# Changing a nanobody against a bacterial PKD domain-containing protein

The target was a bacterial PKD domain-containing protein: MSFEIAGPSRIDAGGSFTWVAFAFGGSGAYQYRWEVTRHAGQQPTTGSERSLSLHVLETDGDLALRLTVTSDNQSRVQSFGVRNCIGGCN

The starting nanobody, numbered sequentially along its chain: QVQLVESGGGLVQAGGSLRLSCAASRRIPSGYFVAWFRQAPGKEREFVAKIFWAFGDTTYGDSVKGRFTISRDNAEYLVYLQMDSLKPEDTAVYYCAAKSVGRGVTSPEAYEYWGQGTQVTVSS

Here is the predicted structure of the unmutated complex.
């Protein structure tokens, strides 16, 4: 079982954005666990759908996403960094 | 935007251990991947290990699994590579690198920031 995360890795304007899991293999039935944080050590917020939608503001800073996909009692984990460029990046 | 400086390289006997450090010029942002690569003379740069900063998730190259450990400090400025059970094949210049966007990758071309490298020499 494997999967990919599709969605923006850089955000240039405030608004709502979506990240989607594309999973392959295993049983074909998948469970999803998203974790979102802005700071290491901060309690993440979570989601359980195939897609994750977030509203992002300039003041939110960079986002760190982690997705765990489980199928047939096997889990895979992938992390994804999102750079917040609302107001510009150097 | 981030400067990286490696330290801790040196000469060590086969079977020995060595700990490398990578110091960042600023607090590493939560979405960054930090990685170690190495380059032996006449060879291409090889992925060694990476860590995703926010969650601490780690990935290792096949040649170092079970022997090397990547970690980070609580102050968010330091990345370590603990190298145990060293072999002559581990002789290389070791580089610290970082990337700020997207998924974790093992390709050196995807990394934006690089240190100068530190030499590790493992004698038989």
């Amino acid at each position: 079982m494997s999967f990919e995360i599709a969605g923006p890795s850089r955000i240039d304007a405030g608004g709502s954005f979506t990240w989607v899991a594309f999973a392959f293999g295993g049983s074909g039935a998948y469970q999803y666990r998203w974790e979102v944080t802005r700071h290491a050590g901060q309690q993440p917020t979570t989601g359980s759908e195939r897609s994750l939608s977030l509203h992002v503001l300039e003041t939110d800073g960079d986002l760190a996403l982690r997705l765990t996909v489980t199928s047939d009692n096997q889990s895979r984990v992938q992390s994804f960094g999102v750079r917040n460029c609302i107001g510009g990046c150097n | 935007q981030v400067q990286l400086v490696e330290s801790g390289g040196g000469l060590v006997q086969a079977g020995g251990s060595l700990r490398l450090s990578c110091a960042a010029s600023r607090r590493i942002p939560s979405g960054y991947f930090v990685a170690w690569f190495r380059q032996a003379p006449g060879k291409e740069r090889e992925f060694v290990a990476k860590i995703f900063w926010a969650f601490g998730d780690t990935t290792y190259g096949d040649s170092v699994k079970g022997r090397f450990t990547i970690s980070r400090d609580n102050a968010e400025y330091l990345v370590y590579l603990q190298m145990d059970s060293l072999k002559p094949e581990d002789t290389a210049v070791y580089y610290c690198a970082a990337k700020s966007v997207g998924r974790g990758v093992t390709s050196p071309e995807a990394y934006e920031y690089w240190g100068q490298g530190t030499q590790v020499t493992v004698s038989s």

All the structures and shifts in binding described here were computed, and none was measured.

## 1. A54H

We begin in the binder's CDR2, where A54H was expected to reduce affinity. The alanine had only grazed the target's T37, A40, G41 and A64. With histidine, the complex could not be modelled reliably, so we cannot tell what the larger ring did there. The starting design remained the current lead.

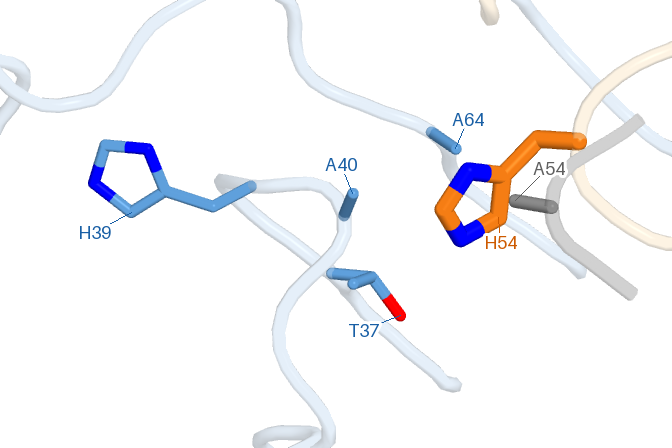
A54H is shown with target residues T37, H39, A40 and A64, with the old side chain gray, the new one orange and the target's residues blue. These views use one predicted model apiece and draw its polar contacts as dashes; some don't hold up in repeat predictions, and the text doesn't count them.

## 2. F55R

One residue along, F55R had weaker predicted binding. The phenylalanine had rested against the target's E35, T37, P44, A64, L65 and R66. The arginine variant gave no dependable pose, but a flexible, charged chain was plausibly a poor substitute for that flat ring, especially near the positive R66. F55 stayed.

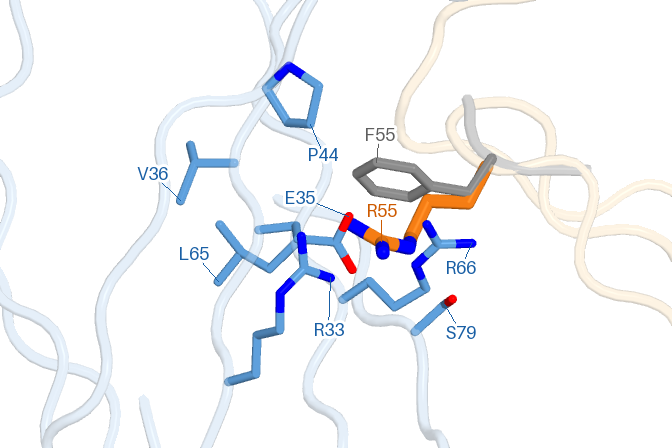
F55R, laid onto the earlier design's pose, appears with target residues including E35, P44, L65 and R66.

## 3. S30I

In CDR1, S30I was predicted to bind more tightly. Serine had made a hydrogen bond to the backbone of the target's R38. Isoleucine gave that up and settled against R38, H39, A40, D62, L63 and A64. Covering this surface with a branched, nonpolar group was apparently worth more than the bond. This variant became the current lead.

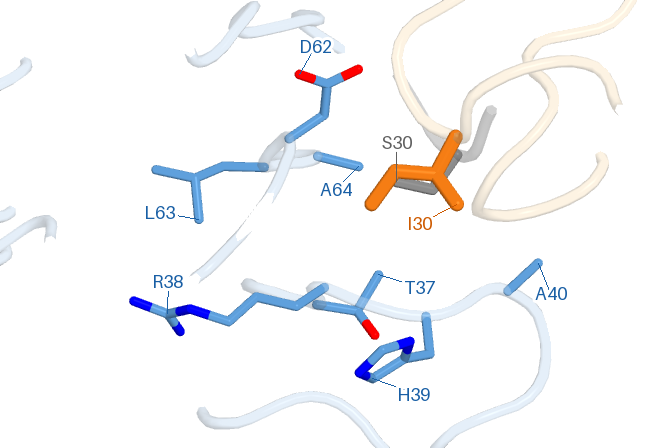
S30I is shown beside target residues including R38, A40, D62, L63 and A64.

## 4. V101S

Now to CDR3, where V101S brought a large predicted gain. Valine had touched the target's S9 and R83, both in loops, while serine touched only S9. Losing a contact does not by itself explain the gain, though a small hydroxyl group may have suited these polar surroundings better than valine's methyl groups. S101 joined I30 in the current lead.

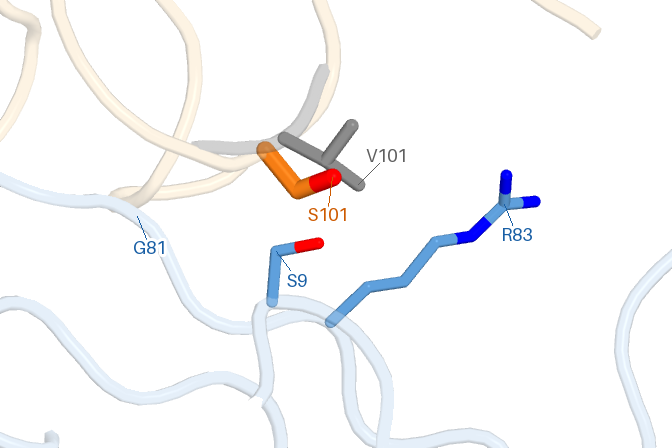
V101S is shown with the target's S9, G81 and R83.

## 5. S101G and G102S

Making S101G and G102S together in CDR3 left predicted affinity much lower. Before, the binder's S101 had lain against the target's S9, and its G102 had made a backbone-to-backbone hydrogen bond with the target's G81. Afterwards, G101 made that bond, and S102 had no lasting contact. The bond had moved with the glycine, which suggests that the loop had shifted. We cannot divide the loss between the changes, and neither was kept.

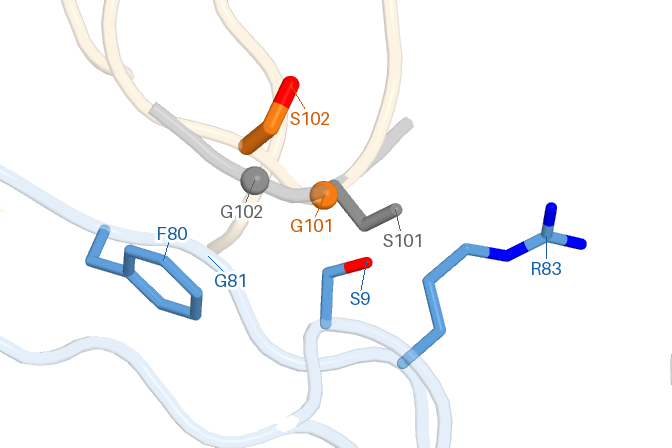
S101G and G102S appear with target residues S9, F80, G81 and R83.

## 6. D57F

Back in CDR2, D57F was predicted to bind far more weakly. The aspartate had formed a salt bridge with the target's R66 and a hydrogen bond with its S79. Phenylalanine can do neither, which probably contributed, although the new pose was too uncertain to interpret. D57 was retained.

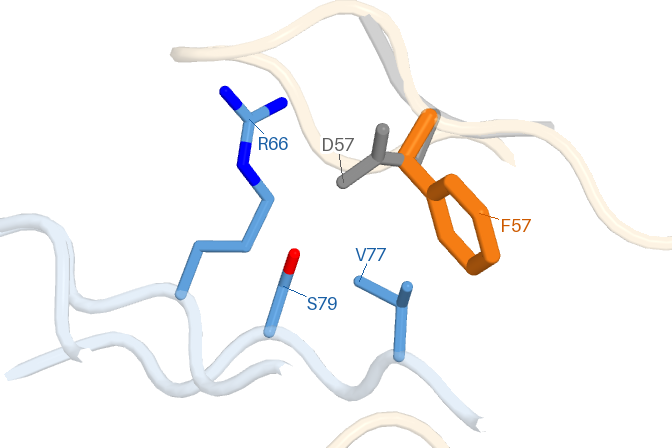
D57F is shown near the target's R66, V77 and S79.

## 7. I30G

Removing a CDR1 side chain with I30G gave a predicted loss. In the current lead, isoleucine had covered the target's T37, R38, A40, D62, L63 and A64. Glycine merely brushed R38 and A64. The binder's F55 picked up a contact with the target's P44, but this evidently did not make up for the surface left bare. Isoleucine stayed.

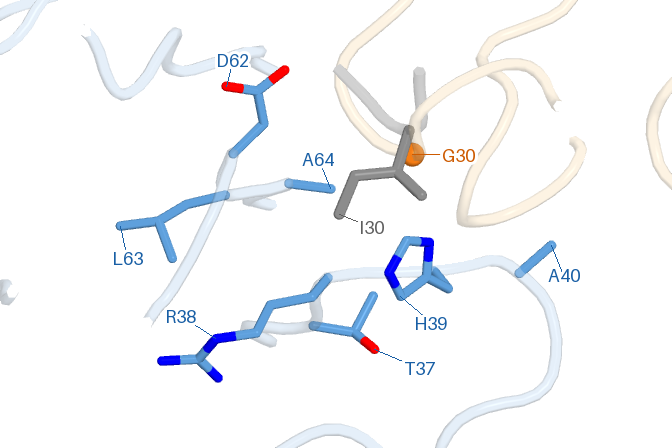
I30G appears with target residues including T37, R38, D62, L63 and A64.

## 8. V34M and A54H

Combining V34M in CDR1 with A54H in CDR2 was expected to enhance affinity. Neither valine nor methionine at 34 held a contact with the target. At 54, where alanine had only skimmed the target's T37 and A64, histidine pressed against both and hydrogen-bonded to T37. Elsewhere, the binder's R103 gained contact with the target's F80, while I30 lost the target's R38, F55 lost T37, and D57 lost its salt bridge to R66.

Recall that A54H alone had lowered predicted affinity in the starting design. Here it had M34 as a partner, with I30 and S101 already in place. Methionine may have adjusted the loops indirectly, or the earlier changes may have made room for the ring, so we cannot credit either new residue alone. Both entered the current lead.

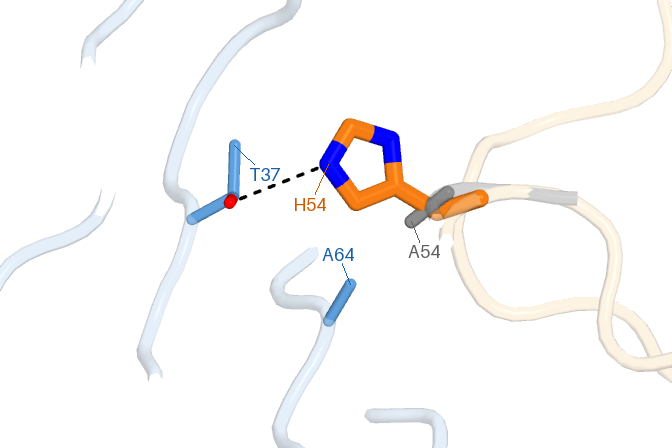
A54H is shown with the target's T37 and A64.

## 9. F52Y

Adding a hydroxyl in CDR2 with F52Y made predicted binding much weaker. Both rings lay against the target's A64, S79, F80 and G81, and tyrosine even added a hydrogen bond to the backbone of F80. The contacts therefore do not explain the loss. Perhaps the hydroxyl cost more to pull out of water and accommodate than its bond repaid. F52 was kept.

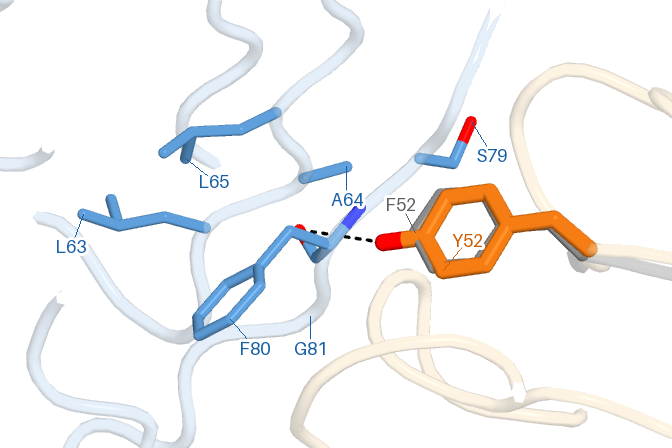
F52Y appears with target residues including A64, S79, F80 and G81.

## 10. I30S and G102A

The pairing of I30S in CDR1 and G102A in CDR3 produced a large predicted loss. I30 had been lying against the target's T37, D62, L63 and A64, and G102 had been bonded to the backbone of its G81. No trustworthy pose emerged for the variant. Serine had already done less well than isoleucine at 30, but we cannot separate its effect from the alanine's. The current lead was unchanged.

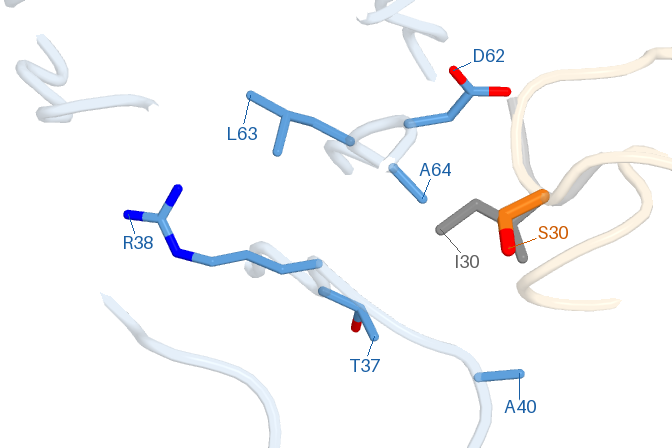
I30S is shown with target residues including T37, D62, L63 and A64.

## 11. D57G

With D57G in CDR2, predicted affinity was lower. By now the aspartate had no salt bridge, but it still hydrogen-bonded to the target's S79. Glycine made no sustained contact. Since both removing the side chain and replacing it with phenylalanine had been unfavorable, its polar end seemed to matter. Aspartate remained.

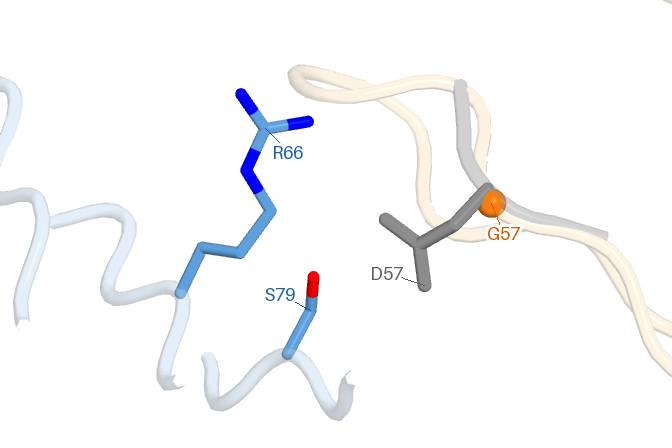
D57G appears beside the target's R66 and S79.

## 12. I30W

Returning to CDR1, I30W was expected to reduce affinity sharply. Isoleucine had touched the target's T37, D62, L63 and A64. Tryptophan kept T37 but otherwise lay along R38, H39 and A40. The ring was probably too large to sit where isoleucine had, and its new resting place was a poor exchange. Nonpolar character alone seemed insufficient, and I30 stayed.

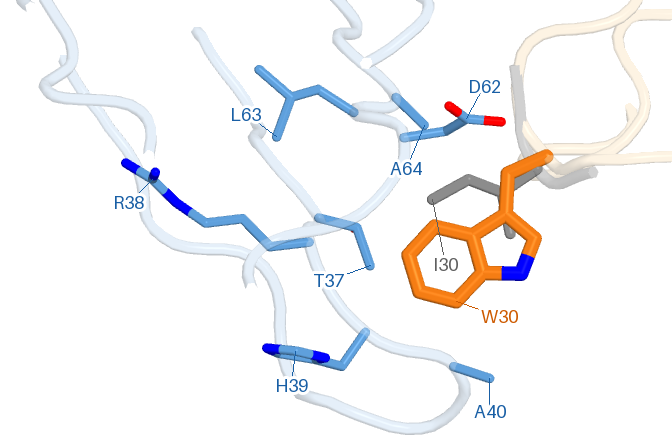
I30W is shown with target residues T37, R38, H39, A40, D62, L63 and A64.

## 13. F55M

The CDR2 variant F55M was predicted to bind much more weakly. Phenylalanine had spanned the target's E35, A64, L65 and R66, whereas methionine reached only R66. The binder's D57 regained its salt bridge with R66, without rescuing the variant. Taken with the arginine result, this suggested that the target's strands here favored a broad, rigid ring over a flexible chain. Phenylalanine was retained.

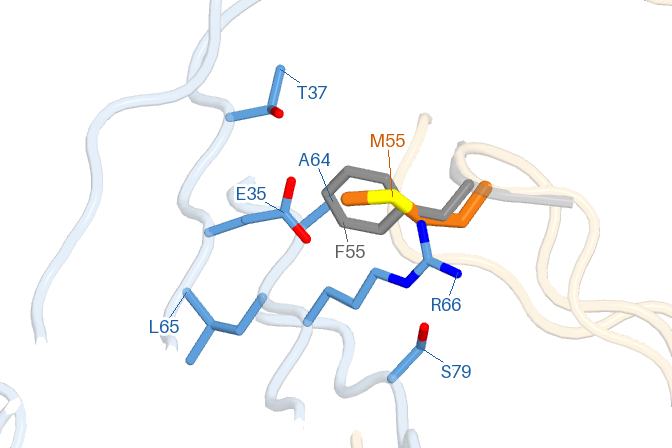
F55M appears with target residues including E35, A64, L65 and R66.

## 14. G102Y

In CDR3, predicted affinity fell steeply with G102Y. Tyrosine leaned on the target's S9 and F80, but the glycine's backbone bond to G81 was gone. The binder's S101 also lost both its packing against S9 and a hydrogen bond to that residue's backbone, and F33 lost contact with the target's S79. The bulky ring had probably displaced the loop and disturbed its neighbors. The change was dropped.

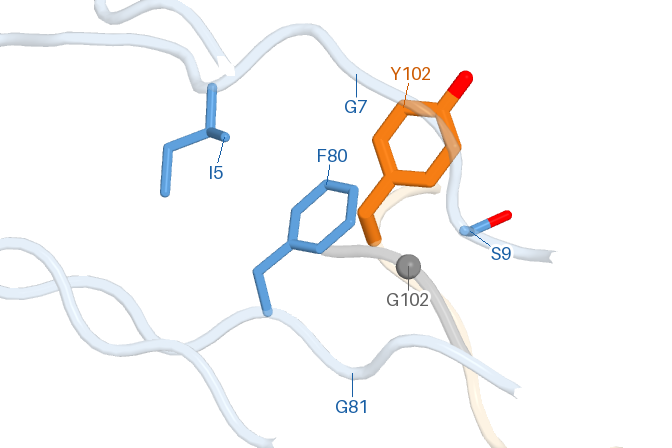
G102Y is shown with target residues including S9, F80 and G81.

## 15. G102L

At the same position, G102L also gave much weaker predicted binding. Leucine touched the target's F80, but again the backbone bond to G81 disappeared, and the binder's S101 no longer rested on the target's S9. Every replacement tried at 102, alone or paired, had come with a large predicted loss. Having no side chain may be what allowed the two backbones to meet. G102 stayed.

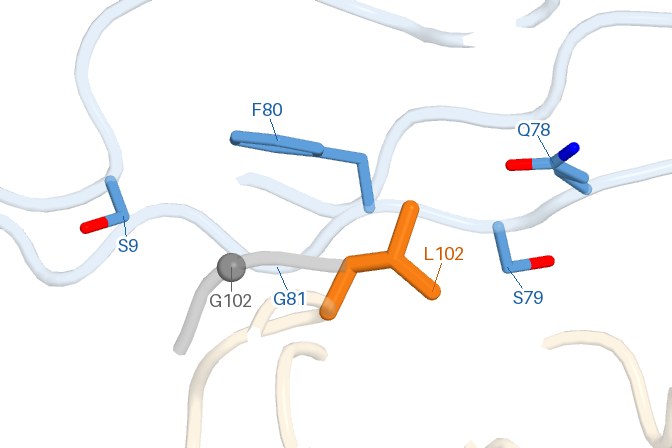
G102L appears with target residues including S9, F80 and G81.

## 16. F33Y

In CDR1, F33Y left predicted affinity essentially unchanged. Both rings rested on the target's S79, and tyrosine added a hydrogen bond to its backbone. The hydroxyl was tolerated here, unlike at 52, but its bond may only have replaced one with water. The current lead kept F33.

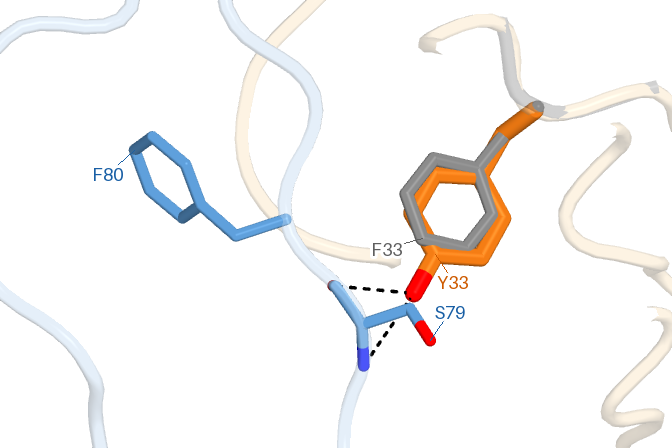
F33Y is shown with the target's S79 and F80.

## What this target wants from a binder

The best design overall was variant 8, which carried S30I, V34M, A54H and V101S. It had a confidently modelled interface and much stronger predicted binding than the start.

Its sequence was: QVQLVESGGGLVQAGGSLRLSCAASRRIPIGYFMAWFRQAPGKEREFVAKIFWHFGDTTYGDSVKGRFTISRDNAEYLVYLQMDSLKPEDTAVYYCAAKSSGRGVTSPEAYEYWGQGTQVTVSS

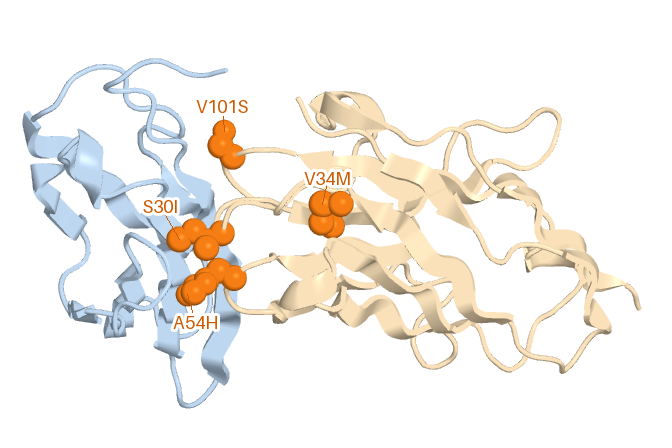
The whole final complex is shown with the target pale blue, the binder pale orange and the side chains that differ from the start as orange spheres.

The predictions favored well-fitted nonpolar side chains on the target's strands. That meant phenylalanine at binder position 52, over A64 and S79 to G81, and another at 55, across E35 and A64 to R66. At 30, isoleucine against the target's T37 and D62 to A64 did better than smaller or larger residues. At 33, either phenylalanine or tyrosine served against S79.

Around these, the predictions favored particular polar contacts: the binder's D57 with the target's S79, S101 with the backbone of S9, and G102 with the backbone of G81, next to where R103 met F80. H54, bonded to the target's T37, was favored only in a design that also held M34, I30 and S101.

The choices to avoid, by these predictions, were a side chain at 102, a flexible chain at 55, tyrosine at 52, tryptophan or a very small residue at 30, and loss of the aspartate at 57. An extra hydrogen bond or salt bridge was no guarantee of a predicted gain, and the fit of the side chains and the close approach of CDR3 appeared to matter more.